# Minibinder design against a bacterial hydrogenase maturation protease

Target, hydrogenase maturation protease: MTMRTLIAGFGNVLLSDDGFGVEVVKRLAGSALPAHVETMDVGIGGMDLVLRLMEGFEAIIVVDAVSRGESPGTLYCFAPDAADIHLGAGERIYPHFAEPTRSMKLASVLGYLPDNVTVVGCEPASCELGMSLTHAVDTAADRAVETICKMVGYAG

Starting binder: DRDRDRDRRRRRRRRRDRRLREVFKIAIELMKDKFLTLVEMVKKNNSEEPREALIDFIENFDRYAAIFEEAYEKIKREDEND

Predicted starting complex, target first:
């Protein structure tokens, strides 16, 4: 089935592994994705994501660094807690996940947040100043690309 | 009675105002974080690409204001229907 899907890569590329989401989307842009699947390099541009969602999508995959205390390079795949994506419903801001949270809350108020929300996260090794991913996270980015391609299907 | 109706309307107005303040805060924080990051990119690499990205961000302020205006109307409509 063809749900119009946006794959949104978040993160600050100036902060090493915090650029994970942007790097995954960059790699996906070189892949053969189905016609109903689009990618967006959001970076730290949450307002631009909201503008993009106003065009109408049925699903969103948020790709970002997510720290849960596991080994660096650990991948996560989950639907976010409703309390994290609705206005006024208990404000929990996780380190390195504030931009997607704020963006989703705003889109939700406007009625443009799709019901189908998935997060593909990666445990960072370092978010110090730096323009490249650490080895563990760089390797995980390839695995994230494979996972996301399986989630949305390949064009060919 | 009238006192209860007046109190109900006052509570509804306060809830609306709180939600609007939250939306405004979220929008400001998203814009601030983007702006500051772009400034740091220009300071680190003052080439055409980072400068163009900063200019594009500033040129989109009207579109961002439209997002806030739409959010205001949505919250206002929801409050009136309660």
């Amino acid at each position: 089935m063809t749900m119009r899907t946006l794959i949104a890569g978040f993160g600050n590329v100036l902060l090493s592994d915090d650029g994970f989401g942007v790097e995954v989307v960059k790699r996906l842009a070189g892949s053969a994705l189905p016609a109903h699947v689009e990618t967006m390099d959001v970076g730290i541009g949450g307002m631009d994501l909201v503008l993009r969602l106003m065009e109408g999508f049925e699903a969103i995959i948020v790709v970002d660094a997510v720290s849960r205390g596991e080994s660096p390079g650990t991948l996560y795949c989950f639907a976010p807690d409703a309390a994290d994506i609705h206005l006024g419903a208990g404000e929990r801001i996780y380190p390195h996940f504030a931009e997607p949270t704020r963006s989703m809350k705003l889109a939700s108020v406007l009625g443009y947040l799709p019901d189908n929300v998935t997060v593909v996260g990666c445990e960072p090794a370092s978010c110090e100043l730096g323009m490249s991913l650490t080895h563990a996270v760089d390797t995980a980015a390839d695995r994230a690309v494979e996972t996301i391609c399986k989630m949305v299907g390949y064009a060919g | 009675d009238r006192d209860r109706d007046r109190d109900r309307r006052r509570r509804r107005r306060r809830r609306r105002d709180r939600r609007l303040r939250e939306v405004f805060k979220i929008a400001i924080e998203l814009m601030k974080d983007k702006f500051l990051t772009l400034v740091e990119m220009v300071k680190k690499n003052n080439s055409e690409e980072p400068r163009e990205a900063l200019i594009d961000f500033i040129e989109n302020f009207d579109r961002y204001a439209a997002i806030f205006e739409e959010a205001y109307e949505k919250i206002k409509r929801e409050d009136e229907n309660d």

All structures and outcomes here are computed predictions, with no experimental confirmation.

## Round 1

With I to A at position 26 and A to G at position 71, predicted affinity drops sharply. On the binder's first helix, I26 rests against target R102 and K105, while A26 only grazes target L106. On the second, G71 gives up most of alanine's contact with target L110. Both mutations remove nonpolar surface, and glycine may also loosen the helix.

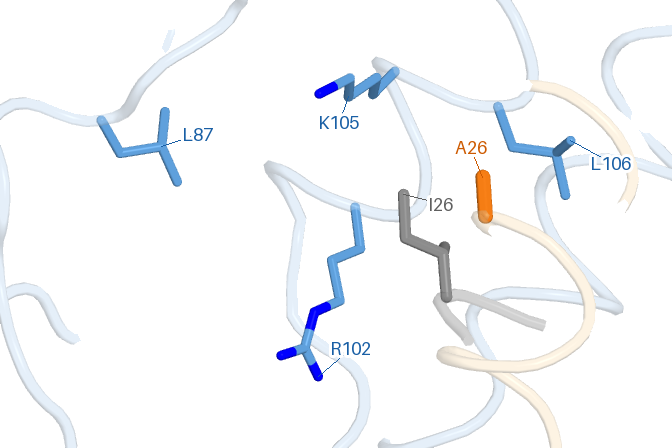
I to A at position 26 near target R102, K105 and L106, with the old side chain gray, the new one orange and target residues blue. These views use one predicted model apiece and draw its polar contacts as dashes; a bond that most other predictions lack is treated as absent in the text.

## Round 2

The model says A to M at position 27 with L to Y at position 30 greatly weakens the interface. In the parent sequence, both residues touch target M47, and binder L30 also meets target G46, E99 and R102. The variant cannot be placed reliably, so crowding by the larger side chains is only a possible explanation.

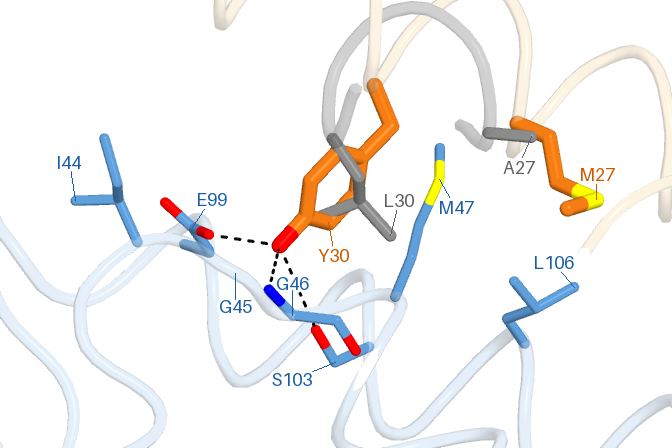
L to Y at position 30 and A to M at position 27, near target G46, M47 and E99.

## Round 3

I to Y at position 26 with K to F at position 34 is expected to weaken binding substantially. Binder Y26 leaves target R102 and lies against K105, L106 and V109, while binder F34 keeps target I44 but loses G45. The binder shifts, and its E22 loses target L87 and G88. The rings may not fit the original arrangement.

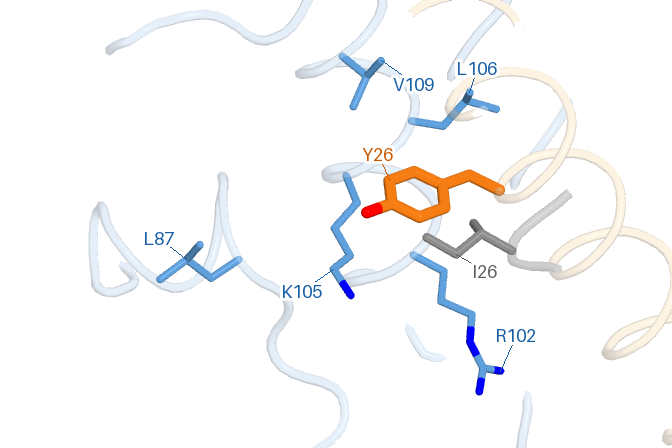
I to Y at position 26, near target R102, K105, L106 and V109.

## Round 4

L to N at position 30 with K to F at position 74 is a large predicted loss for binding. No dependable complex emerges. Asparagine puts a polar group where leucine covers target M47, and phenylalanine cannot make lysine's hydrogen bond to the backbone of target L110. Either could account for the loss.

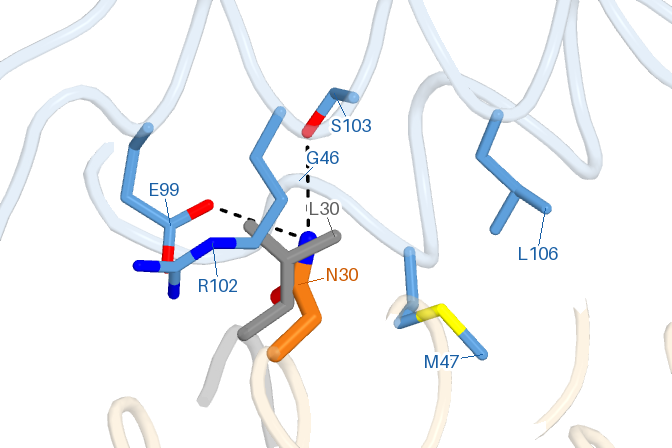
L to N at position 30, near target G46, M47, E99 and R102.

## Round 5

The variant with T to G at position 37 and I to L at position 67 is predicted to engage the target more strongly than the parent sequence. Binder L67 keeps target V50 and L51 and trades M47 and L106 for L110, while binder G37 largely releases target I44. Binder M31 gains target M47, binder K74 gains a hydrogen bond to the target V109 backbone, and binder E29 loses its salt bridge to target R102. Leucine may suit this hydrophobic patch better, though neither mutation is tested alone. Both carry forward.

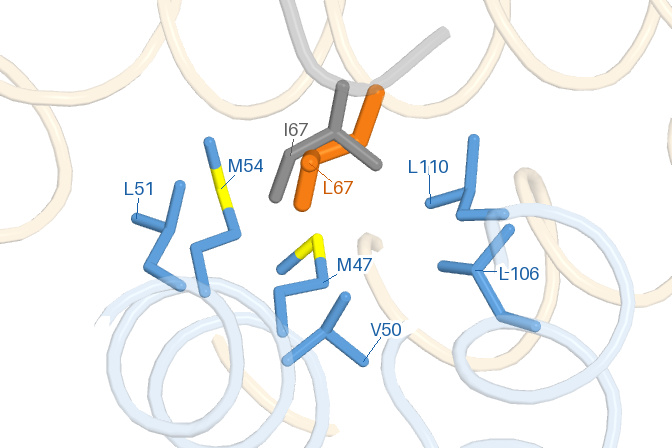
I to L at position 67, near target M47, V50, L51 and L110.

## Round 6

For E to A at position 40 with Y to E at position 64, predicted affinity is far down. Binder position 40 only brushes target L14 either way. Binder Y64 covers target M47, D48 and L51 and hydrogen bonds to D48, whereas glutamate keeps only M47 and brings a negative charge near D48. Lost packing and repulsion are the likely causes.

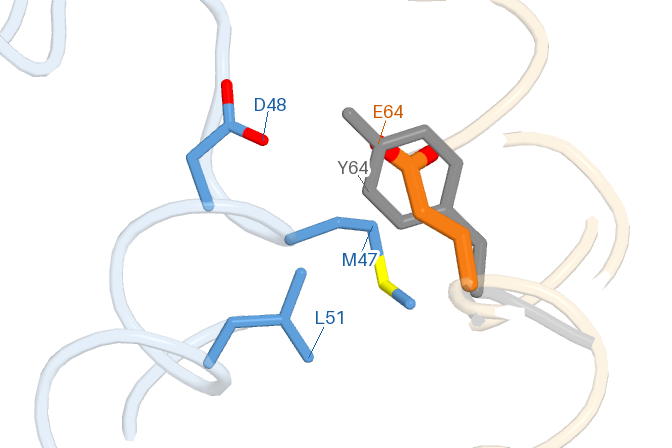
Y to E at position 64, near target M47, D48 and L51.

## Round 7

According to the model, R to K at position 18 with F to M at position 68 leaves the interface about as strong. Neither new residue holds a contact, although binder F68 had been touching target M47 and L106. New contacts, including a hydrogen bond from binder E70 to target Y112, may compensate. The parent sequence stays.

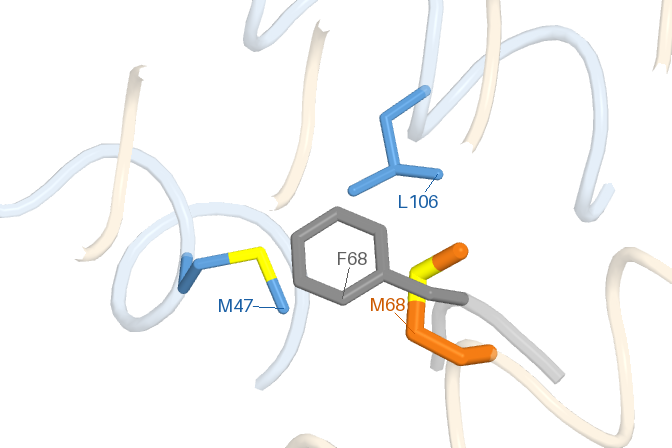
F to M at position 68, near target M47 and L106.

## Round 8

E to N at position 22 with M to F at position 31 is expected to weaken binding. Binder E22 lies against target L87, hydrogen bonds to the G88 backbone and forms a salt bridge with K105. The shorter, neutral asparagine keeps almost none of this. Binder position 31 meets target M47 either way, making position 22 the likelier cause.

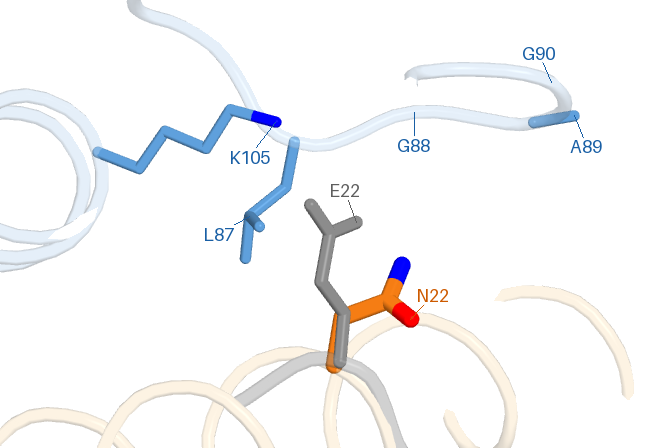
E to N at position 22, near target L87, G88 and K105.

## Round 9

Combining R to Q at position 18, I to H at position 26 and E to M at position 70 is a predicted loss for binding. Binder Q18 stays peripheral, H26 adds a hydrogen bond to target R102, and binder position 70 moves from target L110 to M54. Binder E22 loses its salt bridge with target K105, which may help outweigh the gains.

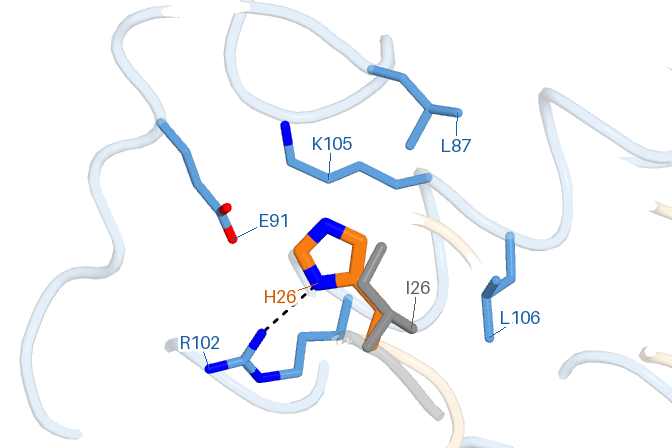
I to H at position 26, near target R102, K105 and L106.

## Round 10

The variant with G to L at position 37 and E to W at position 70 engages the target far less strongly in the prediction. Binder L37 reaches target L14 and I44, and binder W70 adds target M54 and Y112 while keeping L110. These added contacts do not explain the decline.

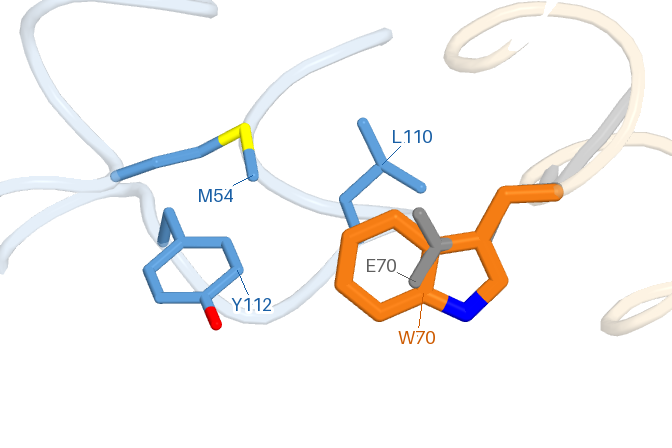
E to W at position 70, near target M54, L110 and Y112.

## Round 11

With R to F at position 18, E to D at position 22 and M to Q at position 31, predicted affinity falls steeply. The binder's placement is uncertain. Aspartate may be too short to bridge target G88 and K105, and glutamine is a more polar partner for target M47.

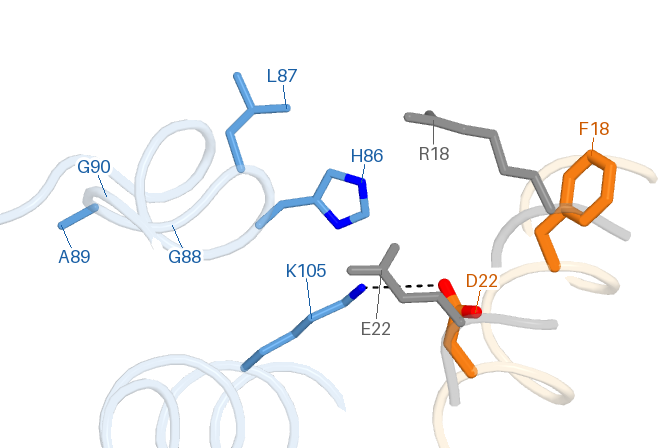
E to D at position 22 and R to F at position 18, near target L87, G88 and K105.

## Round 12

The model says L to G at position 38 with K to M at position 44 weakens the interface severely. Binder M44 gains target L14 and L129, but binder G38 loses a faint contact with target I44, and binder K34 leaves target I44 and G45. Removing leucine may destabilize this stretch of helix, although glycine is tolerated at neighbouring position 37.

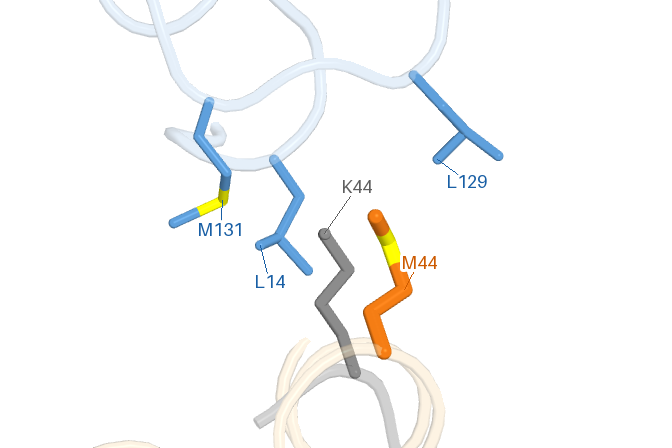
K to M at binder position 44, near target L14, L129 and M131.

## Round 13

R to L at position 18, K to R at position 74 and I to T at position 75 are together expected to weaken binding greatly. Binder L18 and T75 make no stable contact, whereas I75 reaches target L87 and V109. Binder R74 keeps the hydrogen bond to the target L110 backbone but loses the one to V109. Binder E22 also loses its polar contacts, so the damage probably spans both helices.

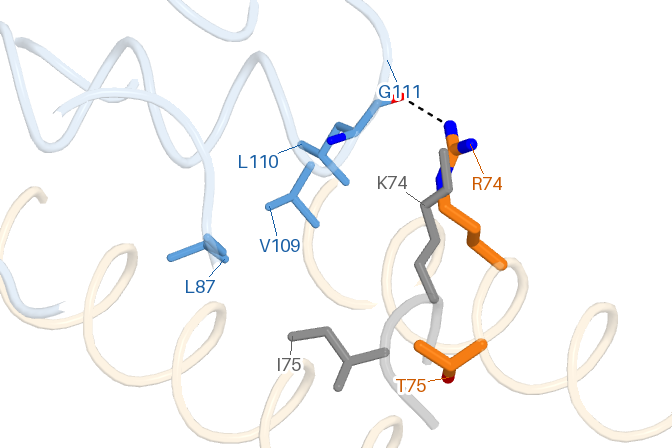
K to R at position 74 and I to T at position 75, near target L87, V109 and L110.

## Round 14

E to N at position 22, I to L at position 26 and E to K at position 29 amount to a large predicted loss for binding. Binder N22 again lacks the bonds to target G88 and K105. Binder L26 keeps isoleucine's contacts and adds target L87, while binder K29 sets a positive charge beside target R102. Repulsion plausibly compounds the loss at position 22.

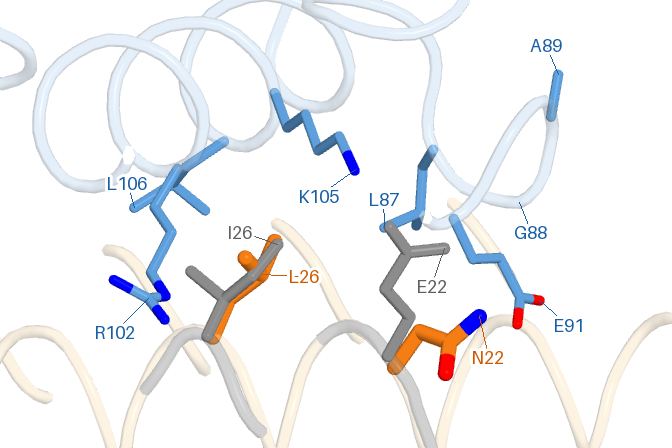
I to L at position 26 and E to N at position 22, near target L87, G88, R102 and K105.

## Round 15

The variant with R to D at position 19, E to L at position 29 and K to H at position 34 is predicted to engage the target more strongly than the parent sequence. Binder D19 still touches target L87, and binder L29 still touches target R102. Binder H34 keeps target I44 and G45 but loses M47 and a salt bridge to D48, while binder M41 gains target I44. Leucine may suit the nonpolar stem of target R102, but the contacts give no clear explanation. All three mutations carry forward.

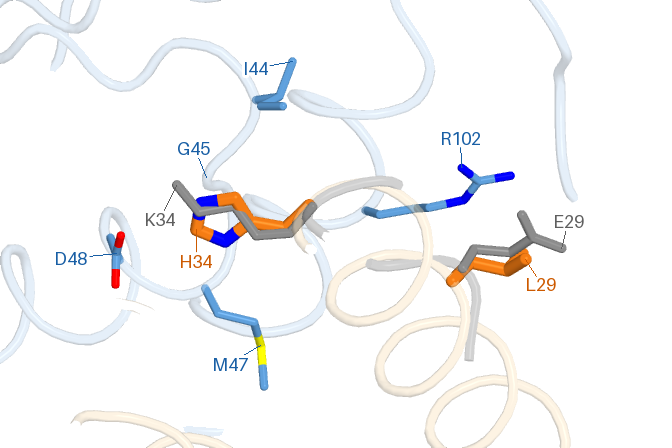
K to H at position 34 and E to L at position 29, near target I44, G45, D48 and R102.

## Round 16

For D to H at position 3 with M to A at position 41, predicted affinity is about flat. Binder position 3 has no lasting target contact either way. Binder A41 gives up most of methionine's contact with target L14 and I44, suggesting that this edge contributes little. The parent sequence stays.

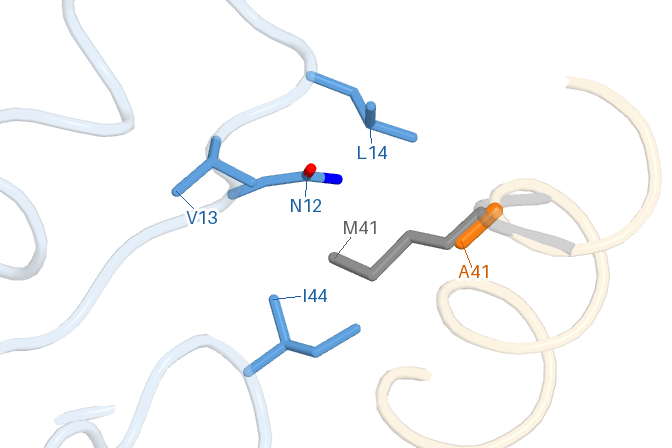
M to A at position 41, near target L14 and I44.

## Round 17

The model says E to W at position 22, L to N at position 30 and Y to W at position 64 together greatly weaken the interface. No reliable binding arrangement remains. Each mutation replaces a well-connected residue with a bulkier or more polar one, and their effects cannot be separated.

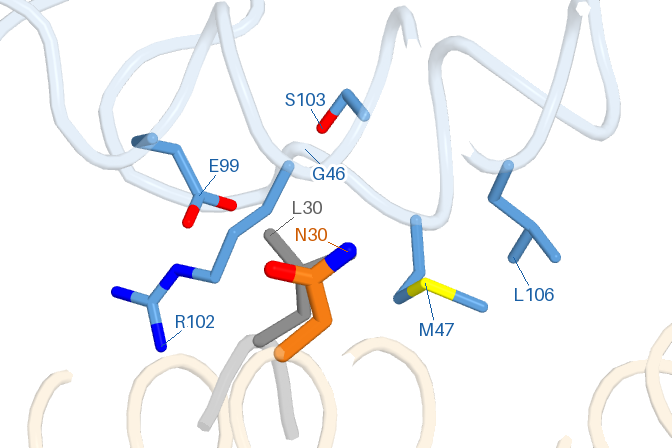
L to N at position 30, near target M47, R102 and L106.

## Final design and what the target wants

The best design comes from round 15 and includes the round 5 mutations. It is predicted to bind far better than the starting binder.

Final sequence: DRDRDRDRRRRRRRRRDRDLREVFKIAILLMKDHFLGLVEMVKKNNSEEPREALIDFIENFDRYAALFEEAYEKIKREDEND

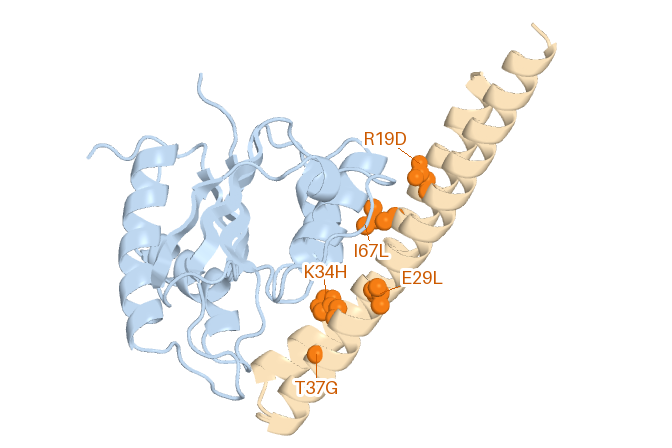
The final complex, with the target pale blue, the binder pale orange and side chains that differ from the start as orange spheres.

On the binder's first helix, the predictions favor glutamate at 22 for target G88 and K105, and aliphatic I26, L29 and L30 along target R102, with L30 and M31 covering target M47. On the second, they favor tyrosine at 64 beside target D48, leucine at 67 against target V50, L51 and L110, lysine at 74 for the backbone of target V109 and L110, and isoleucine at 75 on target V109. Because the mutations come in groups, these preferences are inferences.

The predictions disfavor variants that replace binder E22, I26 or L30, put an acid beside target D48 or a base beside target R102, or lose the nonpolar contact at binder position 75. Extra hydrophobic contacts at the edges do not ensure better predicted binding.